The target was an mRNA interferase, a type of bacterial toxin that cleaves messenger RNA. Its binding site lay mostly across strands and loops, mixing hydrophobic patches and exposed backbone with several lysines and arginines.

Target sequence: MVKEITRGDIFFADLSPVTGSEQGGVRPVLIIQNDAGNTFAPTTIIAAITAKKTKKALPTHVAIKKEDAGVGSDSVILCEQVRTIDKVRLREKTGHLSPDIMKKVNLAIKKSLSI

Starting antibody Fv: VH: EVQLVESGGGLVQPGGSLRLSCAASGFNFQFFRMNWVRQAPGKGLEWVGEIKSKNDGGTTHYAESVKGRFTISRDDSKNSLYLQMNSLKTEDTAVYYCARYQLLLTENDRIVPALDPWGQGTTVTVSS VL: DIVMTQTPLSLSVTPGQPASISCKSSQSLLHSNGRTYFNWVLQKPGQSPQRLIYEDSDRASGVPDRFSGSGSGTDFTLKISRVEAEDVGVYYCMQSLSLITFGQGTKLEIK

Predicted structure:
């Protein structure tokens, strides 16, 4: 189930396996890997997306509106919470972020990694 | 301002044909499974069928009551969903709604399946 | 097909009093992925259907907290702790585990 994926895409991804009483692991993620990697590698790199409102704003967080990502609620991209996943974990694609939002994501990633 | 707007309803004789349209705006239509649901006068909701996104294979499924007579299609370049109704019967008289199926991230940070939004509906009357 | 059976089909309630609506599915709606493919949908008079409760318990945005859902894989309950005039309409349960089917609807009226 290799799907065509591009940097800036929003997917729901199955982040299982879960342990014990954990909820099923299908969550929205942002594709942040470059497109050469997205084309040719069996893996991709993602940043987590959350609707939780209790976190303090960090310079690594990028706010997005529900219509930007197609996920149903205003949310935050957590650019400090990056992960490599196998492409087989990707499920539904729901959106693709604008270049303007991706500029903010790029800055947040640089901050997260001190580069 | 996610919207679905149905059109194409009208009066038709039994055995006739009619084509409904559903225009989508405010979201990336191409990524979503879409549904038709109908409601006969004074009756409950009845699912008619679905079409998956092209990314999920673009396949269709139908309720038994309409299988073989109704065809669902989509045109992602026009953000439009269609219902072709052939061999219409009086029991097909109903308000027809389109509805988007999605996985939804709730304000409580949970992922749930949902039909949202729904259009306003278009009325089909099949009478002799 | 998964059959959804609602009770009661009609409910007349004095304002301020509680209401309870039940829905039973012919098979479990709990998927191995941990999701329950169940929703409550409300259709107010003269309007299109609208979402009310996702899965068995999450309220949709803008739904008052006097509405609550609960359930197990086959038995689901919608409760309204204090019925208000704006709550009138027809309440449908819906499954989306295997295609989509709706219950018969429960018409809620104010006495």
């Amino acid at each position: 189930m290799v799907k065509e994926i591009t940097r800036g895409d929003i997917f729901f991804a199955d982040l299982s396996p879960v342990t014990g009483s954990e909820q099923g692991g299908v969550r929205p993620v942002l594709i942040i890997q470059n497109d050469a990697g997205n084309t040719f590698a069996p893996t991709t790199i993602i940043a987590a997306i959350t609707a939780k409102k209790t976190k303090k704003a960090l310079p690594t967080h990028v706010a997005i509106k529900k219509e930007d990502a197609g996920v149903g609620s205003d949310s935050v991209i957590l650019c400090e919470q990056v992960r490599t996943i196998d492409k087989v974990r990707l499920r539904e694609k729901t959106g693709h972020l604008s270049p303007d939002i991706m500029k903010k994501v790029n800055l947040a990633i640089k901050k997260s990694l001190s580069i | 301002e996610v919207q679905l707007v149905e059109s194409g309803g009208g009066l038709v004789q039994p055995g006739g044909s009619l084509r409904l349209s559903c225009a989508a705006s405010g979201f990336n239509f191409q990524f979503f499974r879409m549904n038709w649901v109908r409601q006969a006068p004074g009756k409950g909701l009845e699912w008619v069928g679905e079409i998956k996104s092209k990314n999920d294979g673009g396949t269709t499924h139908y309720a038994e009551s309409v299988k073989g007579r109704f065809t669902i299609s989509r045109d992602d370049s026009k953000n439009s969903l269609y219902l072709q109704m052939n061999s219409l019967k009086t029991e097909d008289t109903a308000v027809y709604y389109c509805a988007r199926y999605q996985l939804l991230l709730t304000e409580n940070d949970r992922i749930v399946p949902a039909l949202d939004p729904w259009g306003q509906g278009t009325t089909v009357t099949v009478s002799s | 097909d998964i059959v959804m059976t609602q009770t009661p089909l009609s409910l007349s309630v004095t304002p301020g009093q509680p209401a309870s609506i039940s829905c039973k599915s012919s098979q479990s709606l709990l998927h191995s992925n941990g999701r329950t493919y169940f929703n409550w949908v409300l259709q107010k008079p003269g309007q299109s259907p609208q979402r009310l409760i996702y899965e068995d318990s999450d309220r949709a945005s803008g739904v008052p907290d006097r509405f609550s859902g609960s359930g197990s894989g086959t038995d689901f309950t919608l409760k309204i702790s204090r019925v208000e005039a704006e709550d009138v309409g027809v309440y449908y349960c819906m499954q989306s585990l295997s295609l989509i089917t709706f219950g018969q609807g429960t018409k809620l009226e104010i006495k």

Every structure and effect described here came from computational prediction, not measurement. Binder residues are marked HC (heavy chain) or LC (light chain) and numbered sequentially along each chain; unmarked residues are the target's.

At the start, CDR-H3 made most of the contacts. HC Leu103 and HC Ile111 rested on Phe12, HC Leu105 hydrogen-bonded through its backbone to Val71 and Ser73, and HC Asp109 formed a salt bridge with Arg27. Outside that loop, HC Phe31 covered Lys93 to Gly95, and LC Arg35 touched Val26. Each variant was compared with its parent, the best design up to that point.

Variant HC R110D had higher predicted affinity than the starting design and became the parent. Neither side chain made steady contact with the target, although HC Asn55 now reached Lys93 and LC Asn33 reached Val26. Reversing the charge may have suited a loop lying against Arg27 and Lys52, but no direct contact explained the gain.

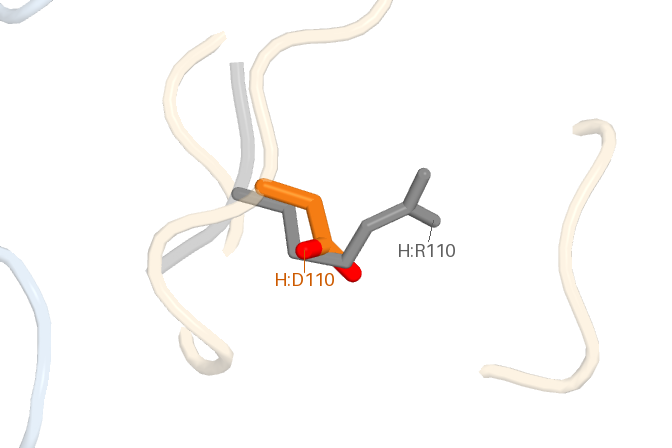
HC R110D, with the old side chain gray and the new one orange; target residues, blue in close-ups, were too distant to be drawn here. Each close-up shows one of several predicted models, with close polar atoms joined by dashes; some don't hold up in repeat predictions, and the text doesn't count them.

The sequence containing HC N55V/L103Y was predicted to bind more loosely than the parent. HC Val55 touched Lys3 where the asparagine had touched Lys93, and HC Tyr103 kept the leucine's contact with Phe12 while extending to Val26 and Glu92. The pose shifted: HC Phe31 left Thr94 and Gly95 for Phe11 and Glu92, and HC Phe32 lost Gly70. The larger ring may have displaced the binder, though neither mutation was tested alone.

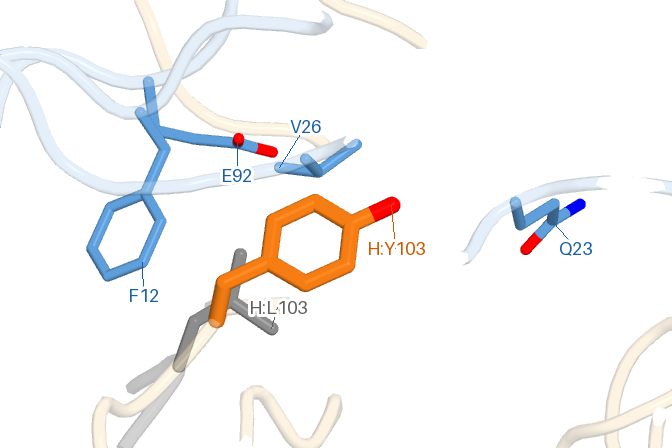
HC L103Y with target Phe12, Gln23, Val26 and Glu92.

Here HC F31Y/LC N33D raised predicted binding, and both mutations were carried forward. HC Tyr31 lay on Lys93, Thr94 and Gly95 just as the phenylalanine had. LC Asp33 kept the contact with Val26 and added a salt bridge to Arg91, which a neutral asparagine could not form. That charge pair was a plausible source of the gain, although HC Phe32 and HC Glu107 also picked up contacts.

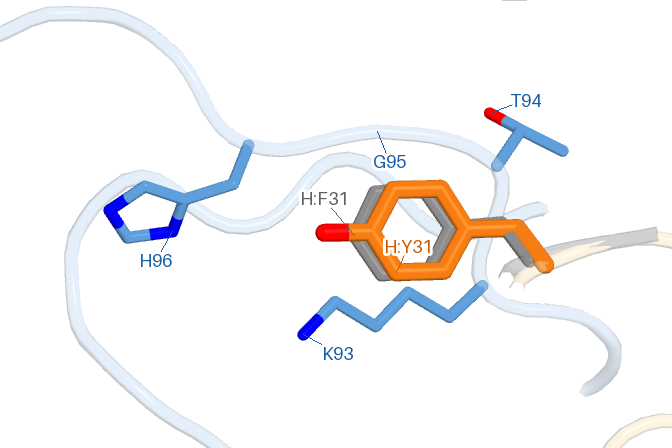
HC F31Y beside target Lys93, Thr94, Gly95 and His96.

HC T106P/LC Y37E was flagged in the prediction as probably looser than the parent. HC Thr106 had only grazed Ala51 and Ser73, and the proline grazed Ala51 alone. LC Glu37 lost the tyrosine's hydrogen bond to Arg91 and found no steady partner, despite its complementary charge. Backbone hydrogen bonds from HC Glu107 to Ser73 and from HC Asp109 to Arg27 also disappeared, perhaps because proline constrained the loop. Either mutation could have been responsible.

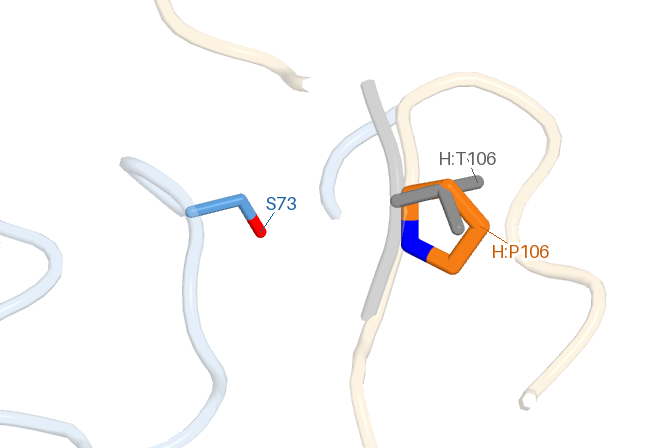
HC T106P near target Ser73.

When the binder was given HC L105N/D109W, it was expected to bind far worse. In the parent, HC Leu105 sat against Ala51 and Val71 and paired with the target backbone, while HC Asp109 bridged to Arg27 and hydrogen-bonded to Thr50 and Ala51. The variant could not be placed reliably on the target, so its contacts were unknown. Making a hydrophobic anchor polar while replacing a small acid with a bulky ring probably undermined the core of the interface.

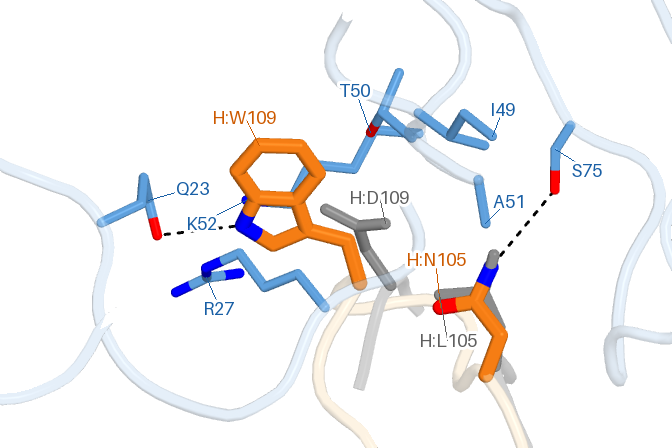
HC L105N/D109W with target residues including Arg27, Thr50, Ala51 and Lys52.

Variant HC L104I had a computed affinity similar to the parent's and was not kept. The leucine had only brushed Val71 and Gly72, whereas isoleucine settled against Gly72, and HC Leu105 gained Pro28 and Thr50. Losses elsewhere may have offset this, as HC Phe32 left Thr94 and the backbone hydrogen bonds from HC Glu107 to Ser73 and HC Asp109 to Arg27 broke.

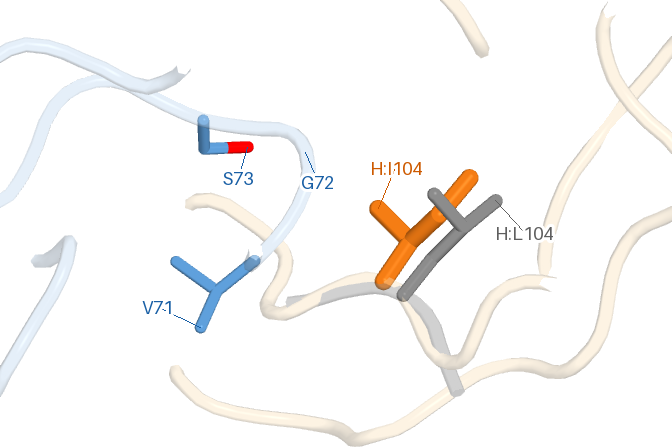
HC L104I beside target Val71, Gly72 and Ser73.

The sequence containing HC L104I/LC R35I was modelled as binding more tightly and became the parent. HC Ile104 again settled on Gly72. LC Arg35 had no steady contact in the preceding parent, whereas LC Ile35 packed against Val26. Since HC L104I alone had been neutral, the gain pointed to LC R35I, by itself or in combination. A branched hydrocarbon suits a valine surface, and removing a positive charge may also have helped at this basic site.

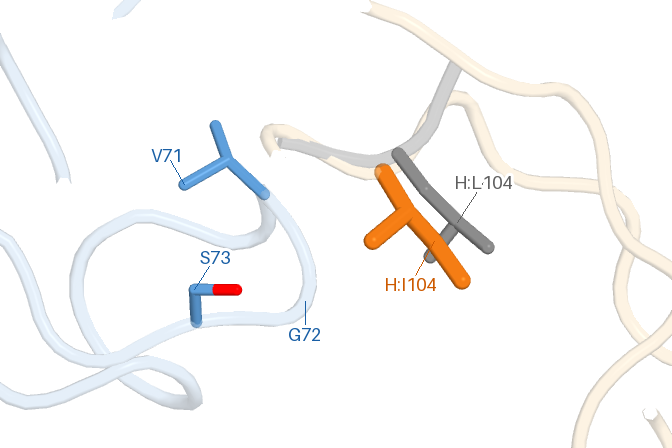
HC L104I in the double variant, with target Val71, Gly72 and Ser73.

Here HC I111V kept predicted binding steady, and the parent was retained. Both side chains rested on Phe12, suggesting that the smaller valine still covered enough of the ring.

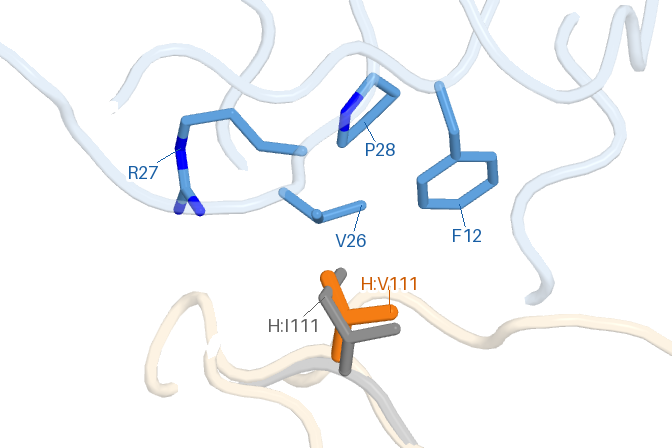
HC I111V among target Phe12, Val26, Arg27 and Pro28.

HC D56N came out of the prediction as probably indistinguishable from the parent and was set aside. The aspartate's salt bridge to Lys3 gave way to asparagine packing against Glu92, and HC Phe32 regained Thr94. Either the salt bridge contributed little or the new contacts made up for it.

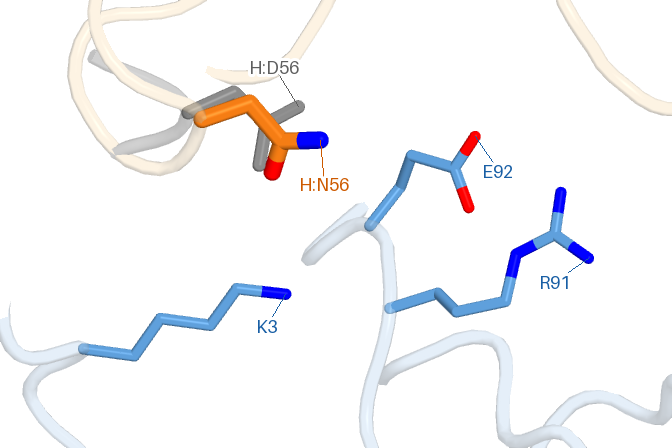
HC D56N with target Lys3, Arg91 and Glu92.

Given HC Y31F, the binder was expected to bind no differently, so the tyrosine stayed. Both rings covered Lys93, Thr94 and Gly95, making the hydroxyl appear dispensable. This also supported LC N33D as the useful half of the earlier HC F31Y/LC N33D pair.

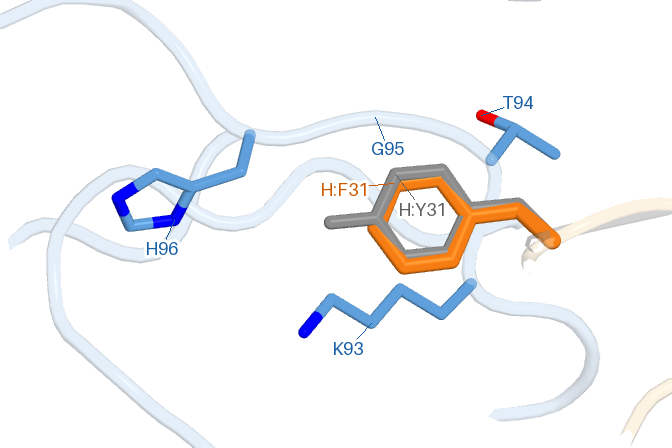
HC Y31F alongside target Lys93 through His96.

Variant HC Y31Q had far lower predicted affinity than the parent. Glutamine held on to Lys93 but lost Thr94 and Gly95, while HC Phe32 left Gly70 and HC Leu105 left Thr50. New contacts elsewhere, including a backbone hydrogen bond between LC Asp33 and Val26, did not compensate. A flat ring can lie across the backbone exposed at a glycine, and a flexible amide was probably a poor substitute.

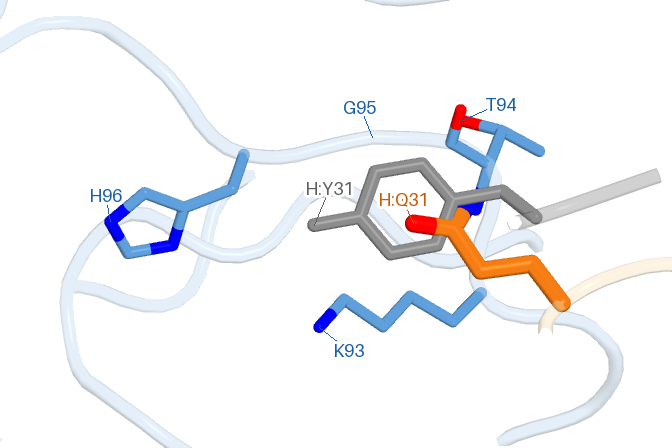
HC Y31Q with target Lys93, Thr94, Gly95 and His96.

The sequence containing HC N28Q/LC Y37D was predicted to bind about as tightly as the parent, which was kept. HC Asn28 had scarcely reached Glu67, whereas the longer glutamine touched Gly95 and hydrogen-bonded to the backbone of Asp68 and His96. LC Asp37 lost the tyrosine's bond to Arg91 and, like glutamate before it, made no steady contact. A gain and a loss may have cancelled, or both may have been small.

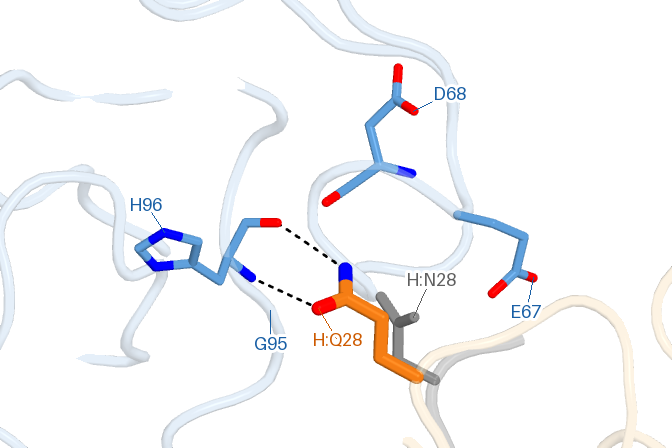
HC N28Q near target Glu67, Asp68, Gly95 and His96.

Here HC Y31N/L105F lowered predicted binding sharply. HC Asn31 kept Lys93 and Thr94 and hydrogen-bonded to the Thr94 backbone, but lost Gly95. HC Phe105 preserved the leucine's contacts and added Phe12, Arg27 and Ile49. In light of HC Y31Q, losing the ring at HC position 31 could have accounted for the drop. The effect of HC Phe105 was not isolated, but its wider reach did not rescue the variant.

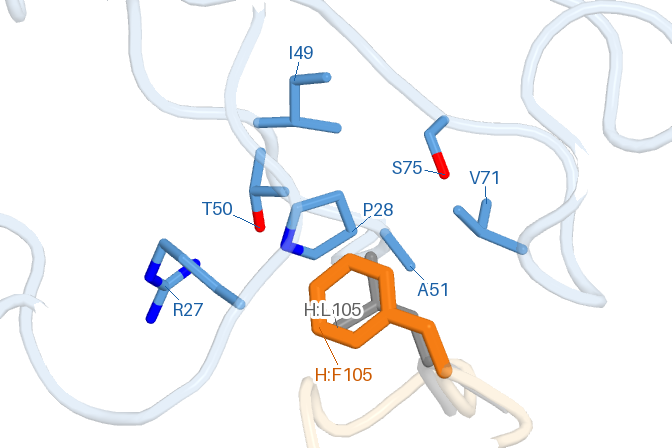
HC L105F among target residues including Arg27, Pro28, Ile49 and Val71.

HC D56Y/L103W was flagged by the computation as probably looser than the parent. HC Tyr56 traded the Lys3 salt bridge for packing on the target's Val2 and Arg91, and HC Trp103 spread from Phe12 onto Val26 and Glu92. HC Arg33 gained a salt bridge to Glu92, but HC Phe32, HC Ile104 and HC Leu105 lost Gly70, Gly72 and Thr50, respectively. As with tyrosine, a large ring at HC position 103 may have disturbed neighbouring contacts, though it again came with a second mutation.

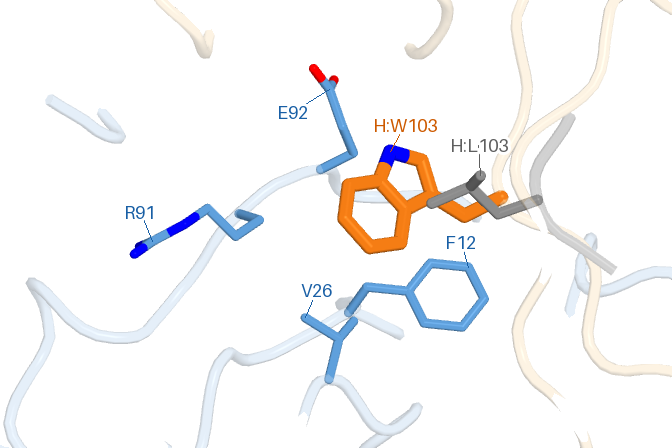
HC L103W with target Phe12, Val26, Arg91 and Glu92.

The best design overall carried HC F31Y/L104I/R110D and LC N33D/R35I. It was predicted to bind far better than the starting Fv, with a confidently modelled interface.

Final sequence: VH: EVQLVESGGGLVQPGGSLRLSCAASGFNFQYFRMNWVRQAPGKGLEWVGEIKSKNDGGTTHYAESVKGRFTISRDDSKNSLYLQMNSLKTEDTAVYYCARYQLILTENDDIVPALDPWGQGTTVTVSS VL: DIVMTQTPLSLSVTPGQPASISCKSSQSLLHSDGITYFNWVLQKPGQSPQRLIYEDSDRASGVPDRFSGSGSGTDFTLKISRVEAEDVGVYYCMQSLSLITFGQGTKLEIK

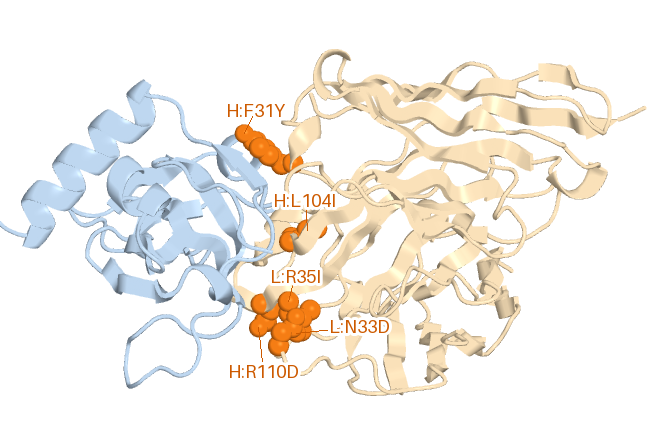
The whole final complex, with the target pale blue, the binder pale orange and the side chains that differ from the start as orange spheres.

The predictions favored a binder anchored by CDR-H3, with leucine at HC 105 against Pro28, Thr50, Ala51 and Val71, and aspartate at HC 109 paired with Arg27. Aliphatic side chains suited HC 103 and HC 111 over Phe12, and HC 104 beside Gly72. The clearest single preference was an aromatic ring, tyrosine or phenylalanine, at HC 31 across Lys93 to Gly95. Around this core, the favored design had aspartate rather than arginine at HC 110, an acid at LC 33 and tyrosine at LC 37 for Arg91, and a hydrophobic residue at LC 35 for Val26.

The predictions argued against amides at HC 31 and against replacing both CDR-H3 anchors. Less certainly, because these came only in pairs, they disfavored large rings at HC 103 and proline at HC 106. Acids at LC 37 failed to engage Arg91, and extra contacts brought no predicted benefit when the ring at HC 31 was lost or displaced.